The target was an Htaa domain-containing protein from Agromyces rhizosphaerae.

Target sequence: MTDAASHARAVEVDAFAVWSVKSSFRRYVASLADGVCAVSDDVRVLDPHGFLLRGRFHGTRAAFTWTAPSSVRFEGHGGLLAVELRALRLEVGPDSGALSVAAADGGPGRIPFAHAAIGARSGATFRIDLALTAGGAGLFADNYPVGAPLDPMHLMVEP

Starting minibinder sequence: MSERERAEALIRDFRRLLREARRLLREVEASGDSARARANRDELEDLISFSRWDIEIARKRGPAGQAYLRALRRWFDEVRRRVER

The predicted pose of the binder on its target:
Amino acid sequence: MTDAASHARAVEVDAFAVWSVKSSFRRYVASLADGVCAVSDDVRVLDPHGFLLRGRFHGTRAAFTWTAPSSVRFEGHGGLLAVELRALRLEVGPDSGALSVAAADGGPGRIPFAHAAIGARSGATFRIDLALTAGGAGLFADNYPVGAPLDPMHLMVEP
Amino acid sequence: MSERERAEALIRDFRRLLREARRLLREVEASGDSARARANRDELEDLISFSRWDIEIARKRGPAGQAYLRALRRWFDEVRRRVER
């Protein structure tokens, strides 16, 4: 895409993501006697393949934001394990990408959760490779190192 | 048996599970880089990583810690069976 792409029109359309978060982590939570995975009403659980997250895509193929109001929450160990991924925001630019989630305290802040990179593309589907930031690792009580890979997100954008 | 002695025995059992998991992880890492091997590695890495945290919990939670160890043992046994198939 050349200088003509500077005139490409941004679109705003529905887009769905299929994402397991981290399949091994989901297995861990399922192994706990008091383990819970709870989702908001707009999330469909695709056993065993993860979650279908409905959201909005805004931008161009080169630079876009995808947001979803969804909540996926994991709990265990009497509340000592408490991970809430709420109000997802994926922001992709030419040389950068980030996934953030809403702050746990309910304020307007966001937690940088993972670095994001566009992987393979197939038609209207983007493979998004994700690796934890320090903020994301903190949400997992530092049981994963910074940079730990998550499962890829598959973002499906349909006009 | 005292609560302290029970906790110490539980911690020893967690540490034994951790050693078994680390041994199996080395075997999985040596077996190549197939999609199956990577999935097994990820599960073993998580089981190992969370076992350290689980020792803290077992020390503090008593009977709940034992049930938790049994659940992790079942998970490990499932992974081991997949690896050995």

All structures and binding effects were predicted by computation, not measured in experiments.

The first variant, Y68L/A71P, altered helix 3 of the starting binder. Tyr68 had hydrogen-bonded to target Tyr28 and His77 and rested against Leu32 and His77, while binder Ala71 had only grazed target Ser31. The variant scored below its parent and was dropped. No reliable bound structure emerged; the loss of tyrosine's hydrogen bonds or proline's tendency to break helices could have been responsible.

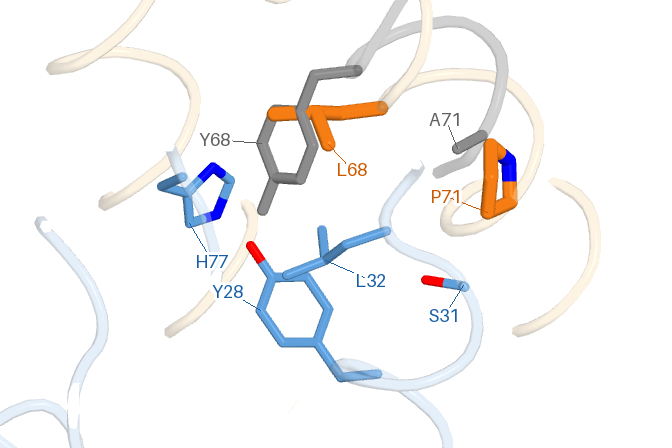
Y68L/A71P, with old side chains in gray, new ones in orange, and target Tyr28, Ser31, Leu32 and His77 in blue. In every panel, a dashed line is a polar contact in that particular model; only those that persist from model to model count as bonds in the text.

D42N/Y68Q replaced the same tyrosine along with Asp42, a helix 2 residue that brushed target Ser24. Predicted affinity increased greatly, and this variant became the parent. Asn42 remained marginal, whereas Gln68 hydrogen-bonded to target Ser31 and kept the contact with Leu32. Binder Asp54 also settled against target Tyr28. Glutamine's flexible amide may have suited the serine, though the two mutations were not tested separately.

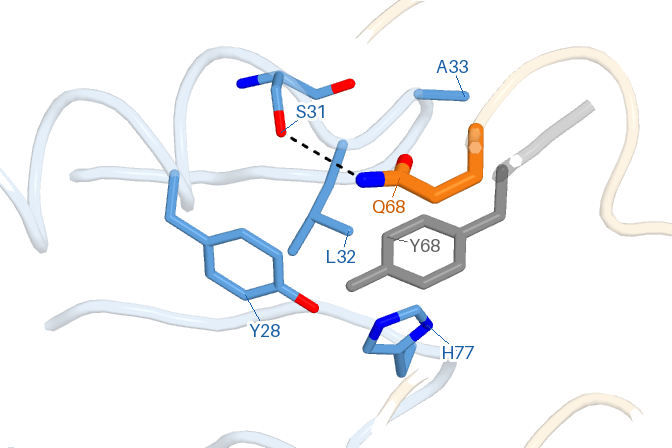
Y68Q beside target Tyr28, Ser31, Leu32 and His77.

In D54E/R61F, the aspartate being replaced had hydrogen-bonded to target Tyr28 and His77, and the arginine had lain at the fringe of target His77, Gly78 and Leu80. The pair was predicted to be highly deleterious and was not kept. The binder could not be placed with confidence. Glutamate's extra methylene may have pushed its carboxylate past the partners that aspartate reached.

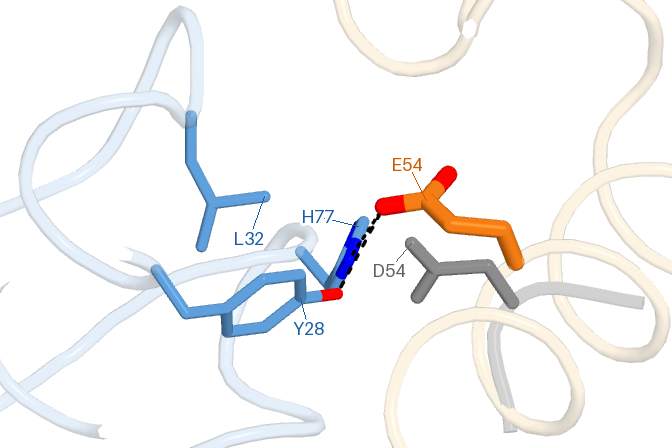
D54E with target Tyr28, Leu32 and His77.

E45D/D54N exchanged that same Asp54 for its amide and shortened Glu45, which had no consistent target contact. This variant outperformed the parent in silico and replaced it. Asn54 kept the hydrogen bond to target Tyr28 but not to His77, and Asp45 still had no stable partner. The contacts did not explain the gain, although a neutral amide may have cost less to withdraw from water than a carboxylate.

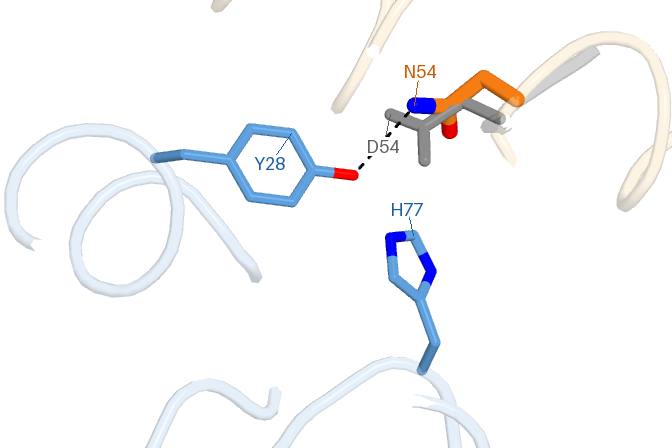
D54N with target Tyr28 and His77.

Next came E43Y/W75Y. Binder Glu43 had formed a salt bridge with target Arg27, and binder Trp75 had lain against target Ser24, Arg27 and Tyr28. Predicted affinity decreased sharply, so the parent stayed. With no dependable model of the complex, the cause was uncertain: removing a charge pair and shrinking an aromatic ring could each have weakened this patch.

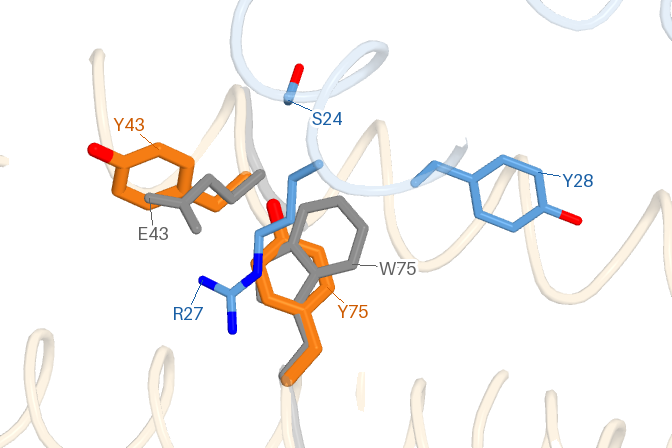
E43Y/W75Y laid onto the parent's pose, near target Ser24, Arg27 and Tyr28.

F50R/E78D changed Phe50, which had nestled among target Phe25, Tyr28, Asn143 and Tyr144, and Glu78, another salt-bridge partner of target Arg27. The variant scored far below the parent and was discarded. Its binding mode was unresolved. A charged arginine probably fitted poorly among aromatic rings, and the shorter aspartate may have fallen short of Arg27.

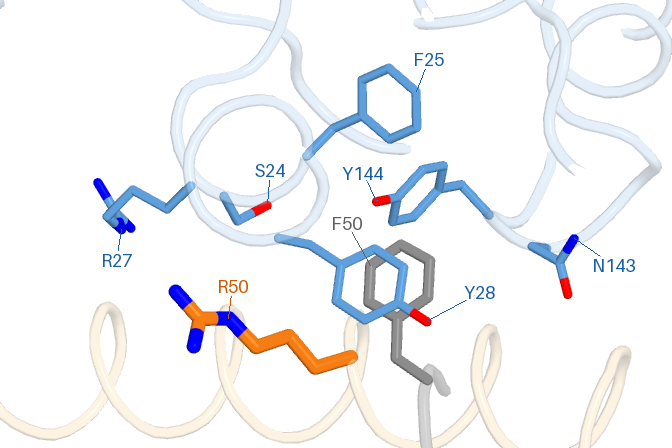
F50R among target Phe25, Tyr28, Asn143 and Tyr144.

W53F/Q68R involved both contacting helices. Trp53 had spread across target His77, Leu80, Leu81, Ala141 and Asn143, while binder Gln68 had engaged target Ser31 and Leu32. The combination was predicted to be severely damaging, and the parent was retained. No trustworthy complex was obtained. Phenylalanine may have covered too little of this broad surface, or arginine may have been a poor substitute for the amide.

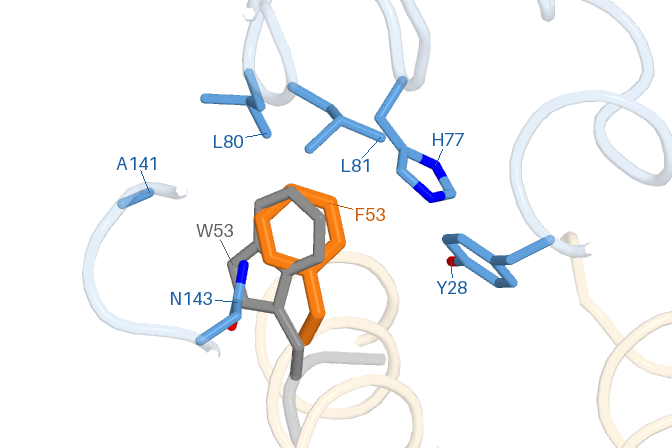
W53F with target His77, Leu80, Leu81, Ala141 and Asn143.

D46V/S49L made two polar positions hydrophobic. Asp46 had hydrogen-bonded to target Ser24, Tyr144 and the Phe25 backbone, and binder Ser49 to the side chain and backbone of target Asn143. The variant underperformed badly in silico and was set aside. Its placement was uncertain, but neither new side chain could form hydrogen bonds, which may have left polar target groups unsatisfied.

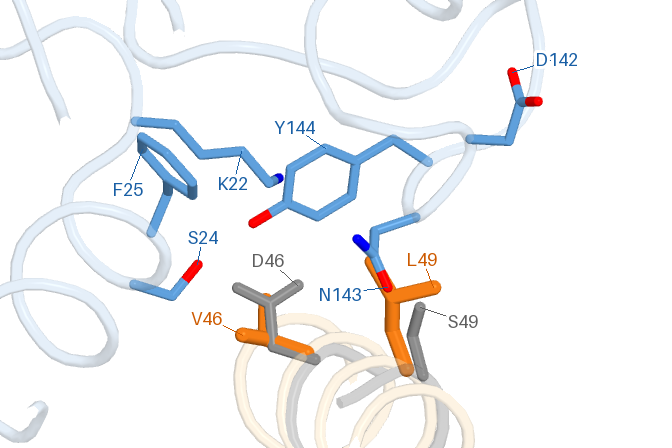
D46V/S49L superimposed on the parent's pose, with target Ser24, Phe25, Asn143 and Tyr144.

S49E/E78R put an acid in place of the serine bonded to target Asn143 and reversed the charge of the glutamate paired with target Arg27. A large decrease in predicted affinity left the parent unchanged. No convincing bound arrangement was found. Repulsion between the arginines and crowding at binder position 49 were both plausible causes.

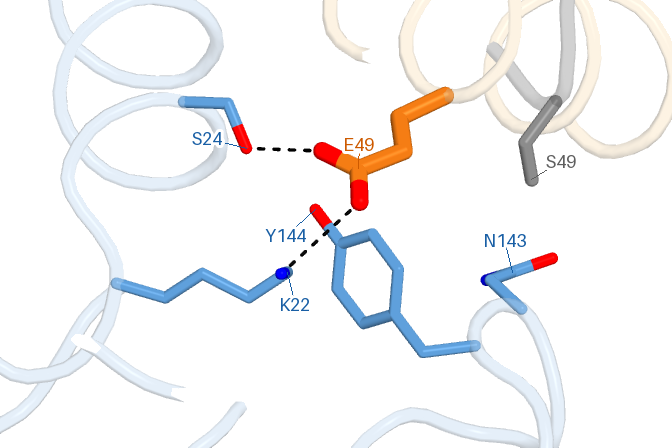
S49E near target Lys22, Ser24, Asn143 and Tyr144.

E43I/S49N again changed the serine facing target Asn143, this time together with Glu43, the other partner of target Arg27. It scored far below the parent and was not carried forward. Ile43 made no lasting contact, and Asn49 only skimmed target Asn143 and Tyr144. Binder Asp46 also lost its hydrogen bonds to target Tyr144 and the Phe25 backbone, suggesting that the disturbance had spread along the helix.

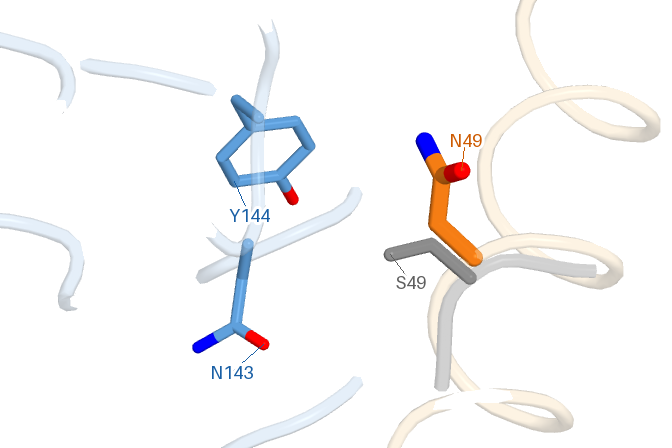
S49N beside target Asn143 and Tyr144.

S49A/I57A trimmed both Ser49, with its bonds to target Asn143, and binder Ile57, which had leaned on target His77 and Leu80. The pair was predicted to be beneficial, making this variant the new parent. Ala49 sat against target Asn143 and Tyr144, and binder Ala57 still touched target His77. Binder Asn42 and Asp45 now reached target Pro149 and Pro145, respectively, and binder Arg52 hydrogen-bonded to target Asn143, although binder Asp46 gave up some contacts. Small, helix-favoring alanines may have let helix 2 settle closer to this target loop.

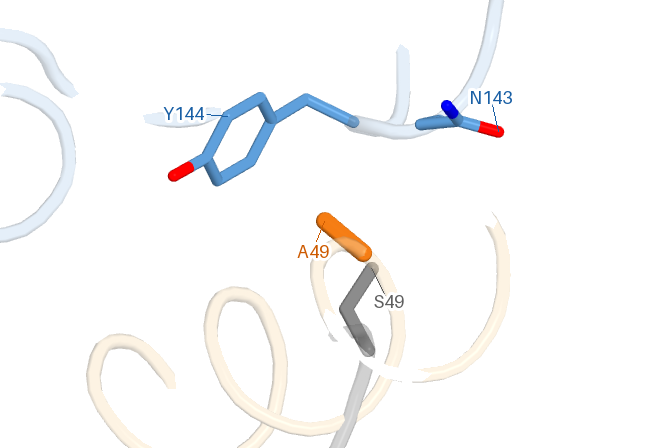
S49A beside target Asn143 and Tyr144.

D46E/A49L lengthened Asp46, still hydrogen-bonded to target Ser24 and Tyr144, and the alanine lying against target Asn143 and Tyr144. Predicted affinity fell steeply, and the mutations were dropped. The complex could not be modelled reliably. Both variants containing Leu49 had behaved this way, consistent with limited room there, but both had also lost Asp46.

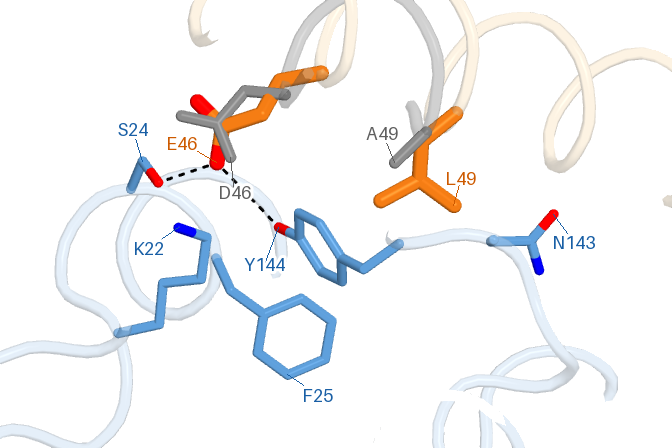
D46E/A49L with target Ser24, Phe25, Asn143 and Tyr144.

N42Q/N54Q added a methylene to each of two amides, the first of which had touched target Pro149 while the second hydrogen-bonded to target Tyr28. The variant underperformed the parent by a wide margin in silico and was rejected. Gln42 only brushed target Ser24 and Arg27, and binder Gln54 met target Tyr28 without a hydrogen bond. Binder Arg61 gained a salt bridge to target Asp34, but contacts with target Asn143 and Pro145 were lost. As with D54E, extra length may have spoiled the geometry at position 54.

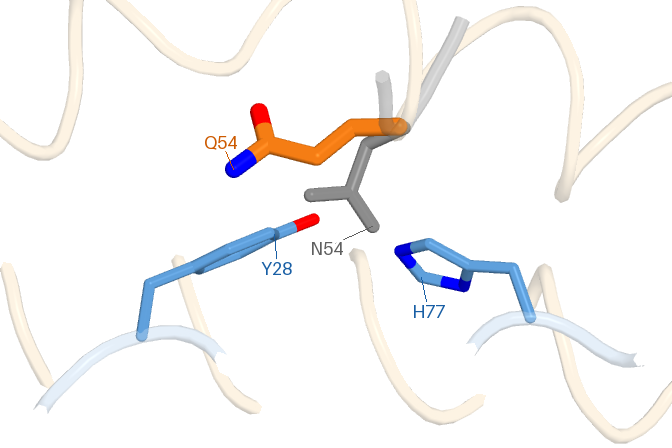
N54Q with target Tyr28 and His77.

In D45S/A49E, the outgoing aspartate had rested on target Pro145 and the alanine on target Asn143 and Tyr144. These mutations were predicted to be strongly deleterious, so the parent stood. Glu49 kept alanine's neighbors, but Ser45 had no steady partner, and binder Trp53 lost contact with target Phe140. The loss at Pro145 or the larger, charged side chain against the loop could have accounted for the result.

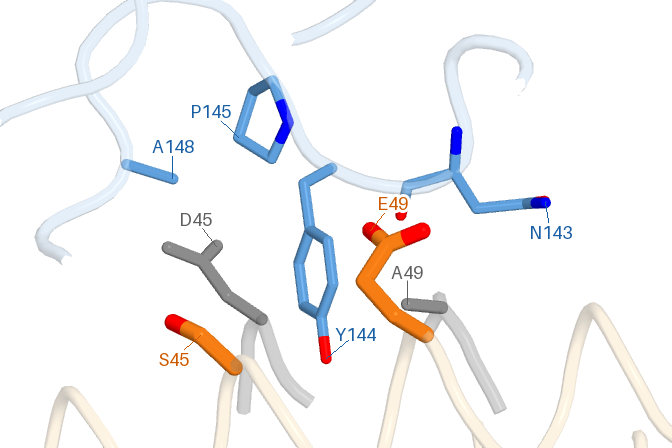
D45S/A49E along target Asn143, Tyr144, Pro145 and Ala148.

N42H/Q68Y replaced the asparagine next to target Pro149 and restored tyrosine where Gln68 had touched target Leu32 and hydrogen-bonded to the side chain and backbone of Ser31. The variant scored far below the parent and was not adopted. His42 still reached target Pro149. Binder Tyr68 lay against target Ser31 and Leu32 but kept only the backbone hydrogen bond, and binder Arg61 lost its bond to the backbone of target Gly78. Together with the earlier Y68Q variant, this suggested a preference for glutamine, although position 42 had changed both times.

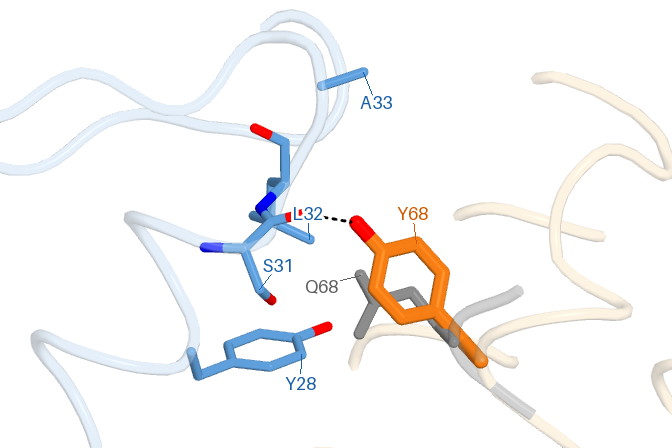
Q68Y near target Tyr28, Ser31, Leu32 and Ala33.

The best design overall carried D42N/E45D/S49A/D54N/I57A/Y68Q. It scored far above the starting binder, and its interface was predicted with confidence.

Final sequence: MSERERAEALIRDFRRLLREARRLLREVEASGDSARARANRNELDDLIAFSRWNIEAARKRGPAGQAQLRALRRWFDEVRRRVER

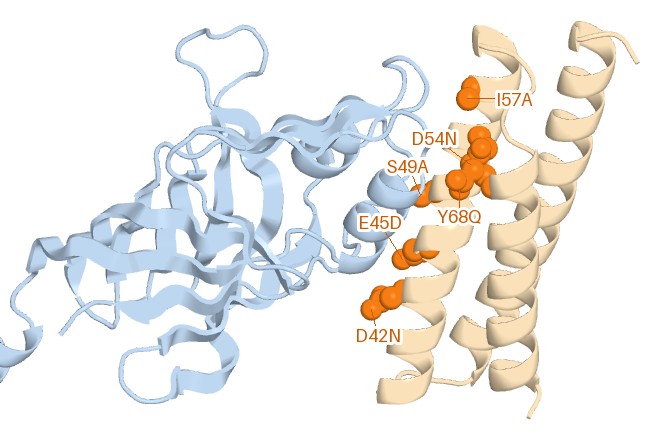
The final complex, with the target in pale blue, the binder in pale orange and the mutated side chains as orange spheres.

The predictions favored a binder whose helix 2 carried most of the interface. At its center were large aromatics: Phe50 against target Phe25 and Tyr28, and binder Trp53 across target Phe25, His77, Leu81, Phe140, Asn143 and Tyr144. Around them, the favored polar side chains were a short acid at 46 for target Ser24 and Tyr144, a short amide at 54 for target Tyr28, and glutamine at 68, on helix 3, for target Ser31. Alanines at 49 and 57 accompanied added contacts from binder Asn42, Asp45 and Arg52 to the target loop running from Asp142 to Pro149.

The predictions disfavored variants with side chains larger than serine at 49, longer ones at 54, valine or glutamate at 46, arginine at 50, a smaller ring at 53 or proline at 71. Variants altering binder Glu43, Trp75 or Glu78, earlier neighbors of target Arg27, also fared poorly. Because every mutation came with a partner, each of these single-position preferences remained an inference.